Mutating a minibinder against a DUF952 protein

The target is a DUF952 domain-containing protein from a Saprospirales bacterium.

Target sequence: MNIIYHIVAVSSWEEQVELPNYIHASLDQEGFIHTSRAAQIAGVLDRYYSGINDLLKLTIDTDLLDATSTLKEELAESIGEIFPHVYGPINKSAIVSIEKIR

Starting binder: SEEEEELERAEAQLEGFKEANARLEEALRESEGGSSSETVELTRRWLARSMAARERKRAEVERLRAALQQ

Predicted complex (target, then binder):
Amino acid sequence: MNIIYHIVAVSSWEEQVELPNYIHASLDQEGFIHTSRAAQIAGVLDRYYSGINDLLKLTIDTDLLDATSTLKEELAESIGEIFPHVYGPINKSAIVSIEKIR
Amino acid sequence: SEEEEELERAEAQLEGFKEANARLEEALRESEGGSSSETVELTRRWLARSMAARERKRAEVERLRAALQQ
Repeated sequence: MNIIYHIVAVSSWEEQVELPNYIHASLDQEGFIHTSRAAQIAGVLDRYYSGINDLLKLTIDTDLLDATSTLKEELAESIGEIFPHVYGPINKSAIVSIEKIR
Repeated sequence: SEEEEELERAEAQLEGFKEANARLEEALRESEGGSSSETVELTRRWLARSMAARERKRAEVERLRAALQQ
């Protein structure tokens, strides 16, 4: 069992609540959805979400991802860390927890 | 046929909604055990919207099935 996380604004989540799969603009822009390991979340919040509220943390069980996506571990060169990237949508059944973090 | 393919897509989408709604129901039970009242209320609203979407898709499936059986 492998757990990864995705940070998303409440408003962005609400725009797609009626869809069976989670999608994010990064799919069109970069080809994948950004996710992180537990130890990486604080850094993500500091780098990209400083001073931004109304954020959700989605907990994703990668064993439950269906065949519409592929998980890859890839180096973020500017940070020097390997991050999980989901190439494709995330079936909402793989989202096992939703937490408002601030 | 195109009609059979449309039905198959709608059936797959309906199953996706059933699974998503099951996860939201579980998330609601878990947040009632330890989350803020704001999180619980938001989760309830999200579930209600997702259930409405599931019902619209179920009705679409029924219409497509009826059309194919005519």

All structures and binding effects here are computed rather than measured, and may be mistaken.

1. Binder Arg23, in the first helix, rests against the target's Ser93 and Val96. Is the variant with glycine in place of Arg23 weaker or stronger? Weaker, by prediction, and the starting design remains the template. The binder no longer has a reliable position on the target. Glycine probably both removes the packing and loosens the helix.

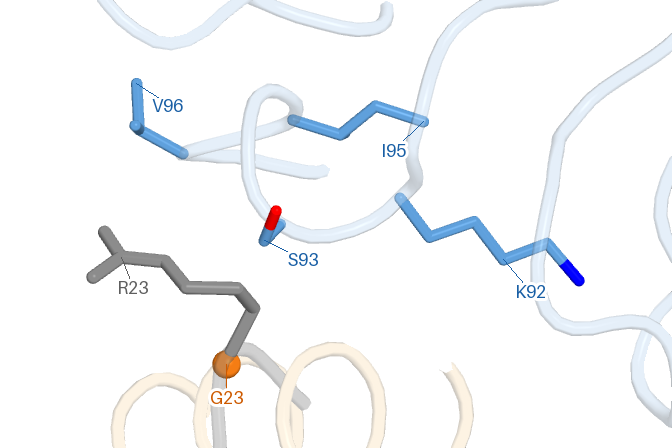
Glycine in place of Arg23, overlaid on the template's pose near target Ser93 and Val96, with the old side chain gray, the new residue orange and target residues blue. Dashes in these pictures mark polar contacts in a single prediction; the text goes by what most predictions agree on, which may be fewer bonds.

2. Binder Glu19 hydrogen-bonds to target Ser93. Arg49, in the binder's second helix, bonds to the backbone of target Glu14, lies against Val17 and forms a salt bridge with Glu18. With glutamine in place of Glu19 and asparagine in place of Arg49, is the binder better, worse or equivalent? It is predicted to be worse, and its placement becomes uncertain. Asparagine may be too short and polar to cover Val17, but neither mutation can be blamed alone.

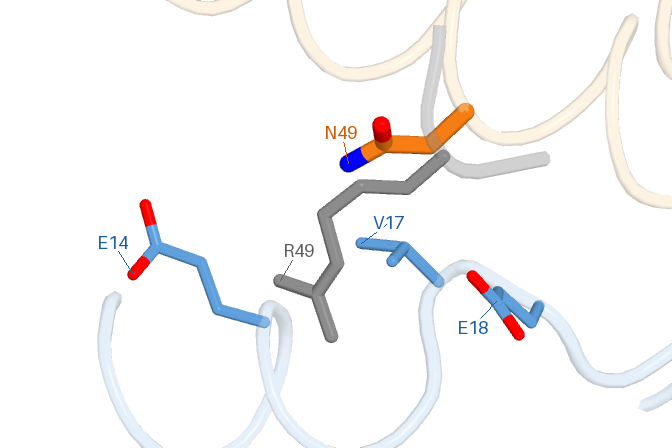
Asparagine in place of Arg49, with target Glu14, Val17 and Glu18.

3. Binder Trp46 packs against target Trp13, Glu14, Val17 and Leu56, and hydrogen-bonds to Glu14. What verdict does valine in place of Trp46 earn? Unfavourable: predicted binding goes down, and no dependable complex emerges. A small, branched side chain probably cannot span the largely hydrophobic patch that the ring covers.

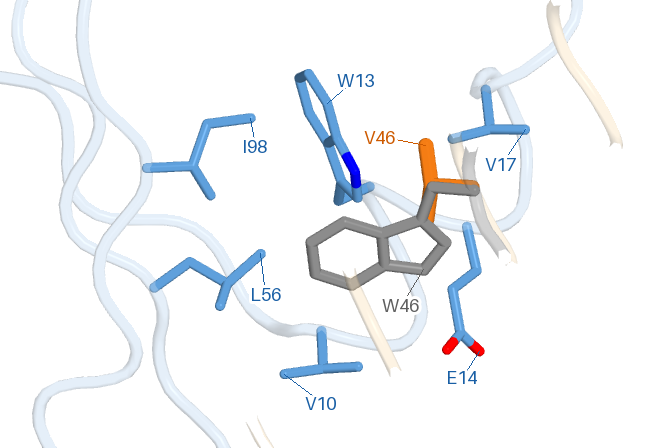
Valine in place of Trp46, overlaid on the template's pose near target Trp13, Glu14, Val17 and Leu56.

4. Binder Phe17 lies on the target loop formed by Glu18, Leu19 and Pro20. What impact does methionine in place of Phe17 have? Computed binding strength decreases, and the docking is left in doubt. Aromatic rings stack well against proline, and flexible methionine is likely a poor substitute for that flat face.

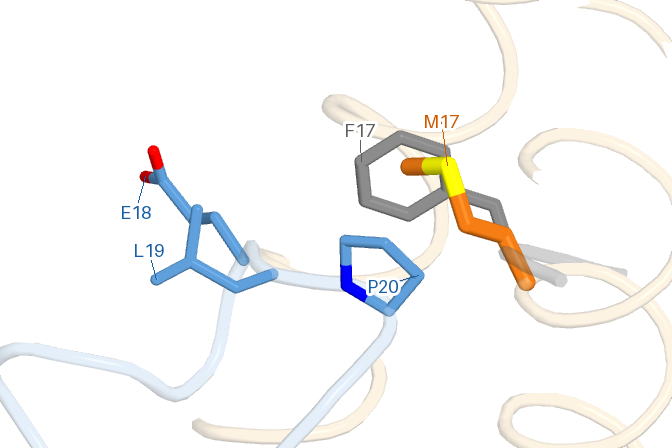
Methionine in place of Phe17, with target Glu18, Leu19 and Pro20.

5. Binder Arg56 forms a salt bridge with target Glu18. Where does the variant with asparagine in place of Arg56 stand relative to the template? Behind it, in the prediction, with no trustworthy binding arrangement. Asparagine has neither the charge nor the reach of arginine, so the link to Glu18 is presumably broken.

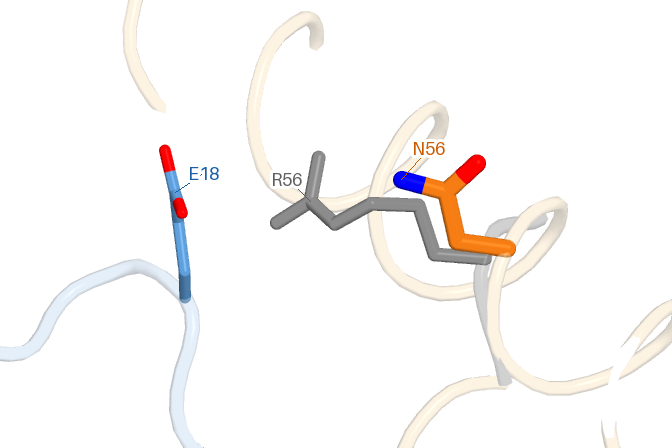
Asparagine in place of Arg56, overlaid on the template's pose near target Glu18.

6. Binder Arg49 touches target Glu14, Val17 and Glu18. Is the binder weaker or stronger with lysine in place of Arg49? It is predicted to be far stronger, and becomes the template. Lys49 trades those contacts for a salt bridge with Glu14, while binder Leu42 gains target Leu56 and Ile98. Binder Trp46 loses Leu56 and its hydrogen bond, and Glu19 eases off target Ser93. Shedding arginine's broad tip may let the second helix settle better, which could matter more than the new salt bridge.

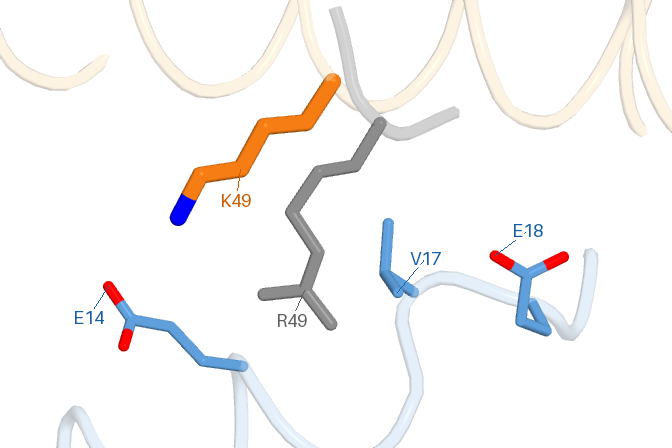
Lysine in place of Arg49, with target Glu14, Val17 and Glu18.

7. Binder Glu19 now only grazes target Ser93. Does lysine in place of Glu19 make a better, worse or equivalent binder? A better one, as modelled, and the mutation joins the template. Lys19 also just brushes Ser93, and binder Leu42 loses target Leu56, so the contacts do not explain the gain. The charge reversal might suit the target's acidic surface at longer range.

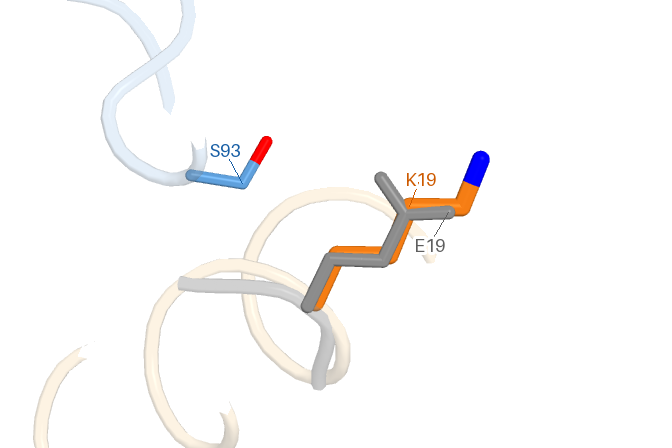
Lysine in place of Glu19, with target Ser93.

8. Binder Gly16 sits at the edge of contact with target Pro20. What is the verdict on methionine in place of Gly16? Unfavourable, with predicted binding going down. Met16 does pack against Pro20, but an added contact need not help. Its bulk may hinder the first helix's close approach to the loop.

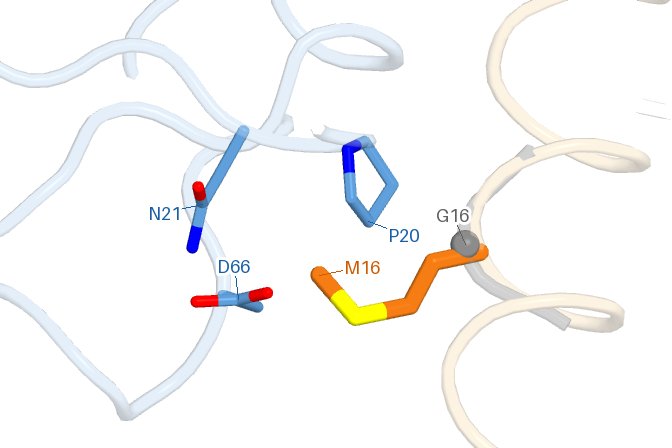
Methionine in place of Gly16, with target Pro20, Asn21 and Asp66.

9. In the present template, binder Trp46 contacts target Trp13, Glu14 and Val17. How does phenylalanine in place of Trp46 affect binding strength? The predicted strength decreases sharply. Phe46 keeps those partners and adds Leu56 and Ile98, and binder Thr39 bonds to the backbone of target Lys100. Binder Leu42 moves from target Ile98 and Glu99 to Val10 and Lys100, while binder Ala53 leaves Val17. The second helix seems to shift, but these contacts do not account for so large a loss.

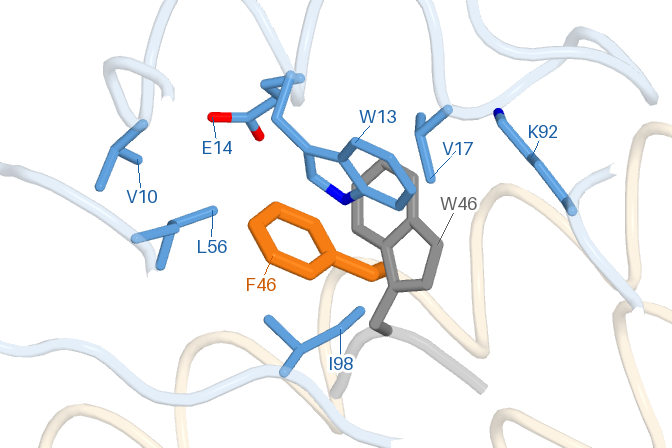
Phenylalanine in place of Trp46, with target Trp13, Glu14, Val17, Leu56 and Ile98.

10. Binder Arg23 lies along target Ser93, Ile95 and Val96, and Trp46 against Trp13, Glu14 and Val17. Where does a variant with lysine in place of Arg23 and phenylalanine in place of Trp46 stand? Far behind the template, by computation. Lys23 keeps Val96 but turns to target Leu64 and a salt bridge with Asp61. Phe46 meets Trp13, Lys92, Ile95 and Ile98, and binder Arg45 pairs with target Glu14. Phenylalanine alone already fares badly, so all that can be said of Lys23 is that it offers no rescue.

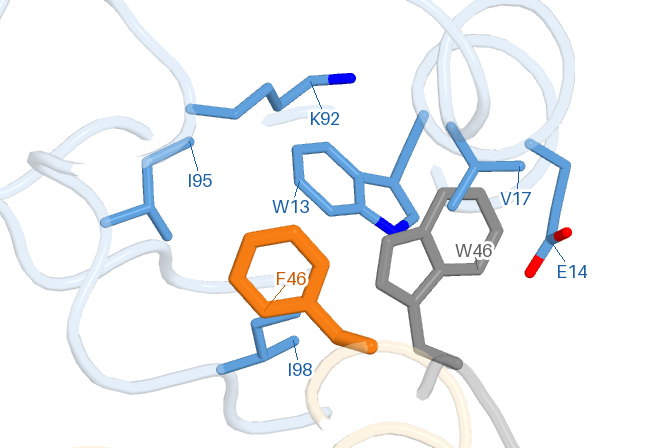
Phenylalanine in place of Trp46, with target Trp13, Lys92, Ile95 and Ile98.

11. Binder Lys49 pairs with target Glu14, which Trp46 also touches along with Trp13 and Val17. Do phenylalanine in place of Trp46 and arginine in place of Lys49 give a weaker or stronger binder? A much weaker one is predicted. Phe46 packs on Trp13, Glu14, Leu56 and Ile98, and Arg49 returns to Val17 and the Glu14 backbone. In the first helix, Gln13 loses target Pro20 and Ala20 loses target Lys92. That may hurt, although Phe46 alone is enough for a large drop.

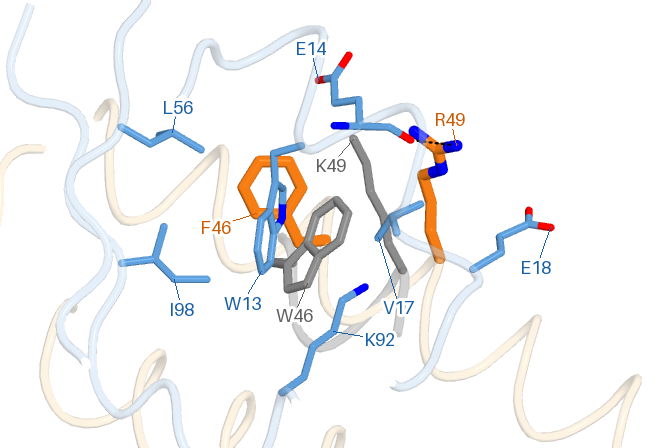
Phenylalanine in place of Trp46 and arginine in place of Lys49, with target Trp13, Glu14, Val17, Leu56 and Ile98.

12. Binder Gln13 rests on target Pro20, and Trp46 on target Trp13, Glu14 and Val17. With aspartate in place of Gln13 and phenylalanine in place of Trp46, is the binder better, worse or equivalent? Better, in the prediction, and both mutations enter the template. Asp13 stays on Pro20, while Phe46 covers Trp13, Glu14, Leu56 and Ile98. Binder Thr39 and Leu42 engage target Lys100, and binder Arg45 pairs with Glu14. Comparison with variant 9 shows that Asp13 makes the difference when Phe46 is present. Why is unclear, since the same new contacts also appear in poorer variants.

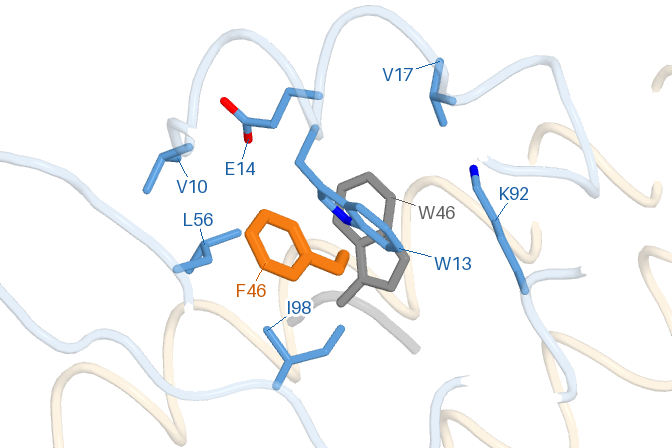
Phenylalanine in place of Trp46, with target Trp13, Glu14, Leu56 and Ile98.

13. Binder Glu38, near the start of the second helix, packs against target Lys100 and forms a salt bridge with it. What verdict suits proline in place of Glu38? Strongly unfavourable, as computed binding falls a long way. Pro38 makes no lasting contact with the target, and binder Arg23 slips off Ser93, although Leu42 gains target Val10. Losing the charge pair is the likely cause, perhaps compounded by proline's rigid backbone.

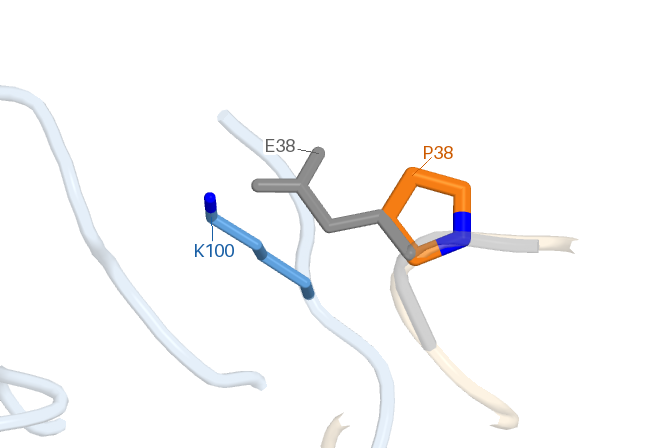
Proline in place of Glu38, with target Lys100.

14. Binder Phe17 still covers target Glu18, Leu19 and Pro20. What impact does methionine in place of Phe17 have on this template? Predicted binding strength decreases. Met17 holds only Pro20, which binder Asp13 now loses, and binder Ala53 leaves target Val17. New contacts from binder Leu42, Phe46 and Lys49 do not compensate. As in variant 4, the loop appears to prefer a broad ring.

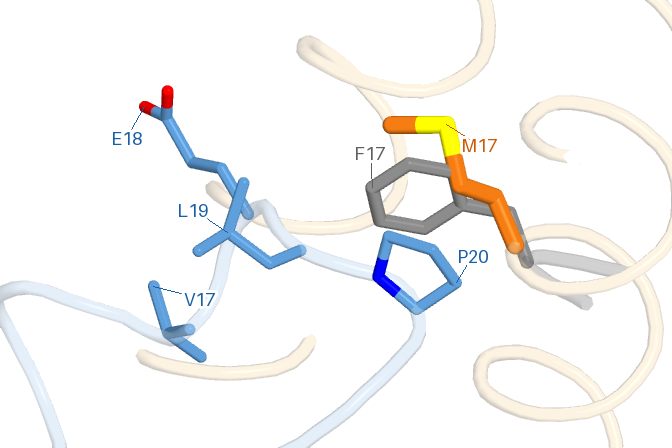
Methionine in place of Phe17, with target Val17, Glu18, Leu19 and Pro20.

15. Binder Ala27 scarcely reaches target Val96, and Lys49 forms a salt bridge with target Glu14. Where does the variant with valine in place of Ala27 and leucine in place of Lys49 stand? Ahead, by prediction, and it becomes the template. Val27 packs along the target strand at Val96, Ser97 and Ile98, while Leu49 only skims Val17. Binder Leu42 and Phe46 both gain target Val10. Added hydrophobic packing plausibly outweighs the lost salt bridge, though neither mutation is tested alone.

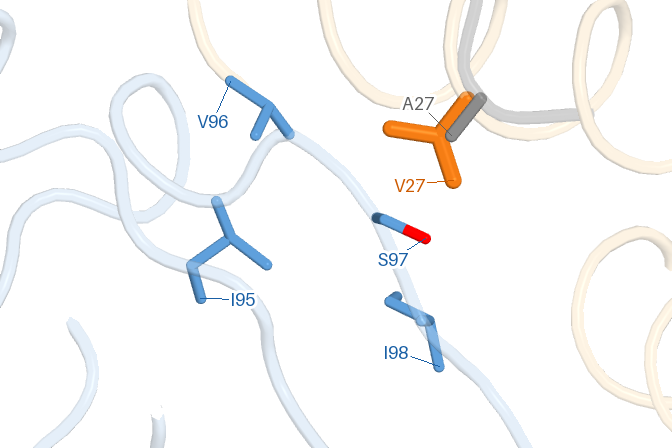
Valine in place of Ala27, with target Ile95, Val96, Ser97 and Ile98.

16. Binder Glu38 pairs with target Lys100, and binder Arg56 with target Glu18. Is the binder weaker or stronger with arginine in place of Glu38 and alanine in place of Arg56? Far weaker, as modelled, with no credible placement on the target. Arg38 would set a positive charge beside Lys100, and Ala56 cannot pair with Glu18. Their shares cannot be separated, but variants 5 and 13 suggest that both salt bridges matter.

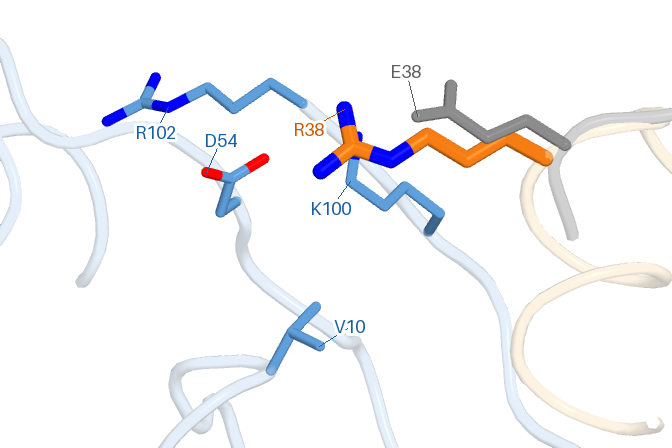
Arginine in place of Glu38, overlaid on the template's pose near target Lys100 and Arg102.

The best design overall is variant 15, which carries Asp13, Lys19, Val27, Phe46 and Leu49. It is predicted to bind far better than the starting design, and its interface is modelled with confidence.

Final binder: SEEEEELERAEADLEGFKKANARLEEVLRESEGGSSSETVELTRRFLALSMAARERKRAEVERLRAALQQ

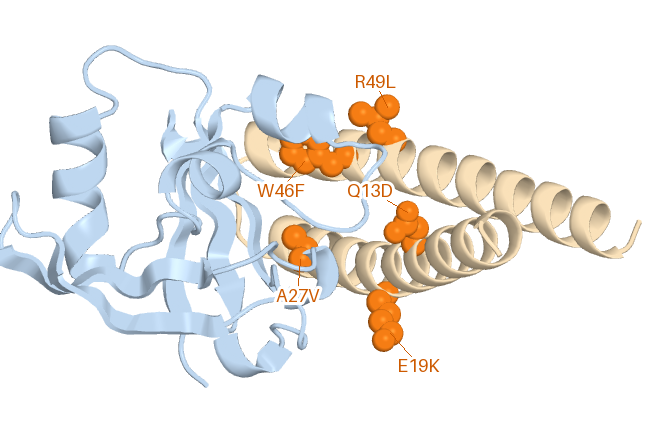
The whole final complex, with the target pale blue, the binder pale orange and side chains that differ from the start as orange spheres.

On the binder's first helix, the predictions favour an aromatic ring at position 17 against the target's Glu18 to Pro20 loop, and arginine at 23 along target Ser93, Ile95 and Val96. Valine at 27 appears to suit the adjoining strand, and lysine is preferred to glutamate at 19.

On the second helix, they favour an aromatic residue at 46 over target Trp13 and its neighbours, with Leu42 packing nearby. Phenylalanine there comes out ahead only in the company of binder Asp13. Salt bridges flank this patch, calling for an acid at 38 facing target Lys100 and a long basic side chain at 56 facing target Glu18. Position 49 does better with lysine than arginine, and accepts leucine in a design that also has Val27 and the Arg45 bridge to target Glu14.

The predictions argue against bulk at binder position 16, methionine at 17, glycine at 23, a small side chain at 46, and giving up either flanking salt bridge.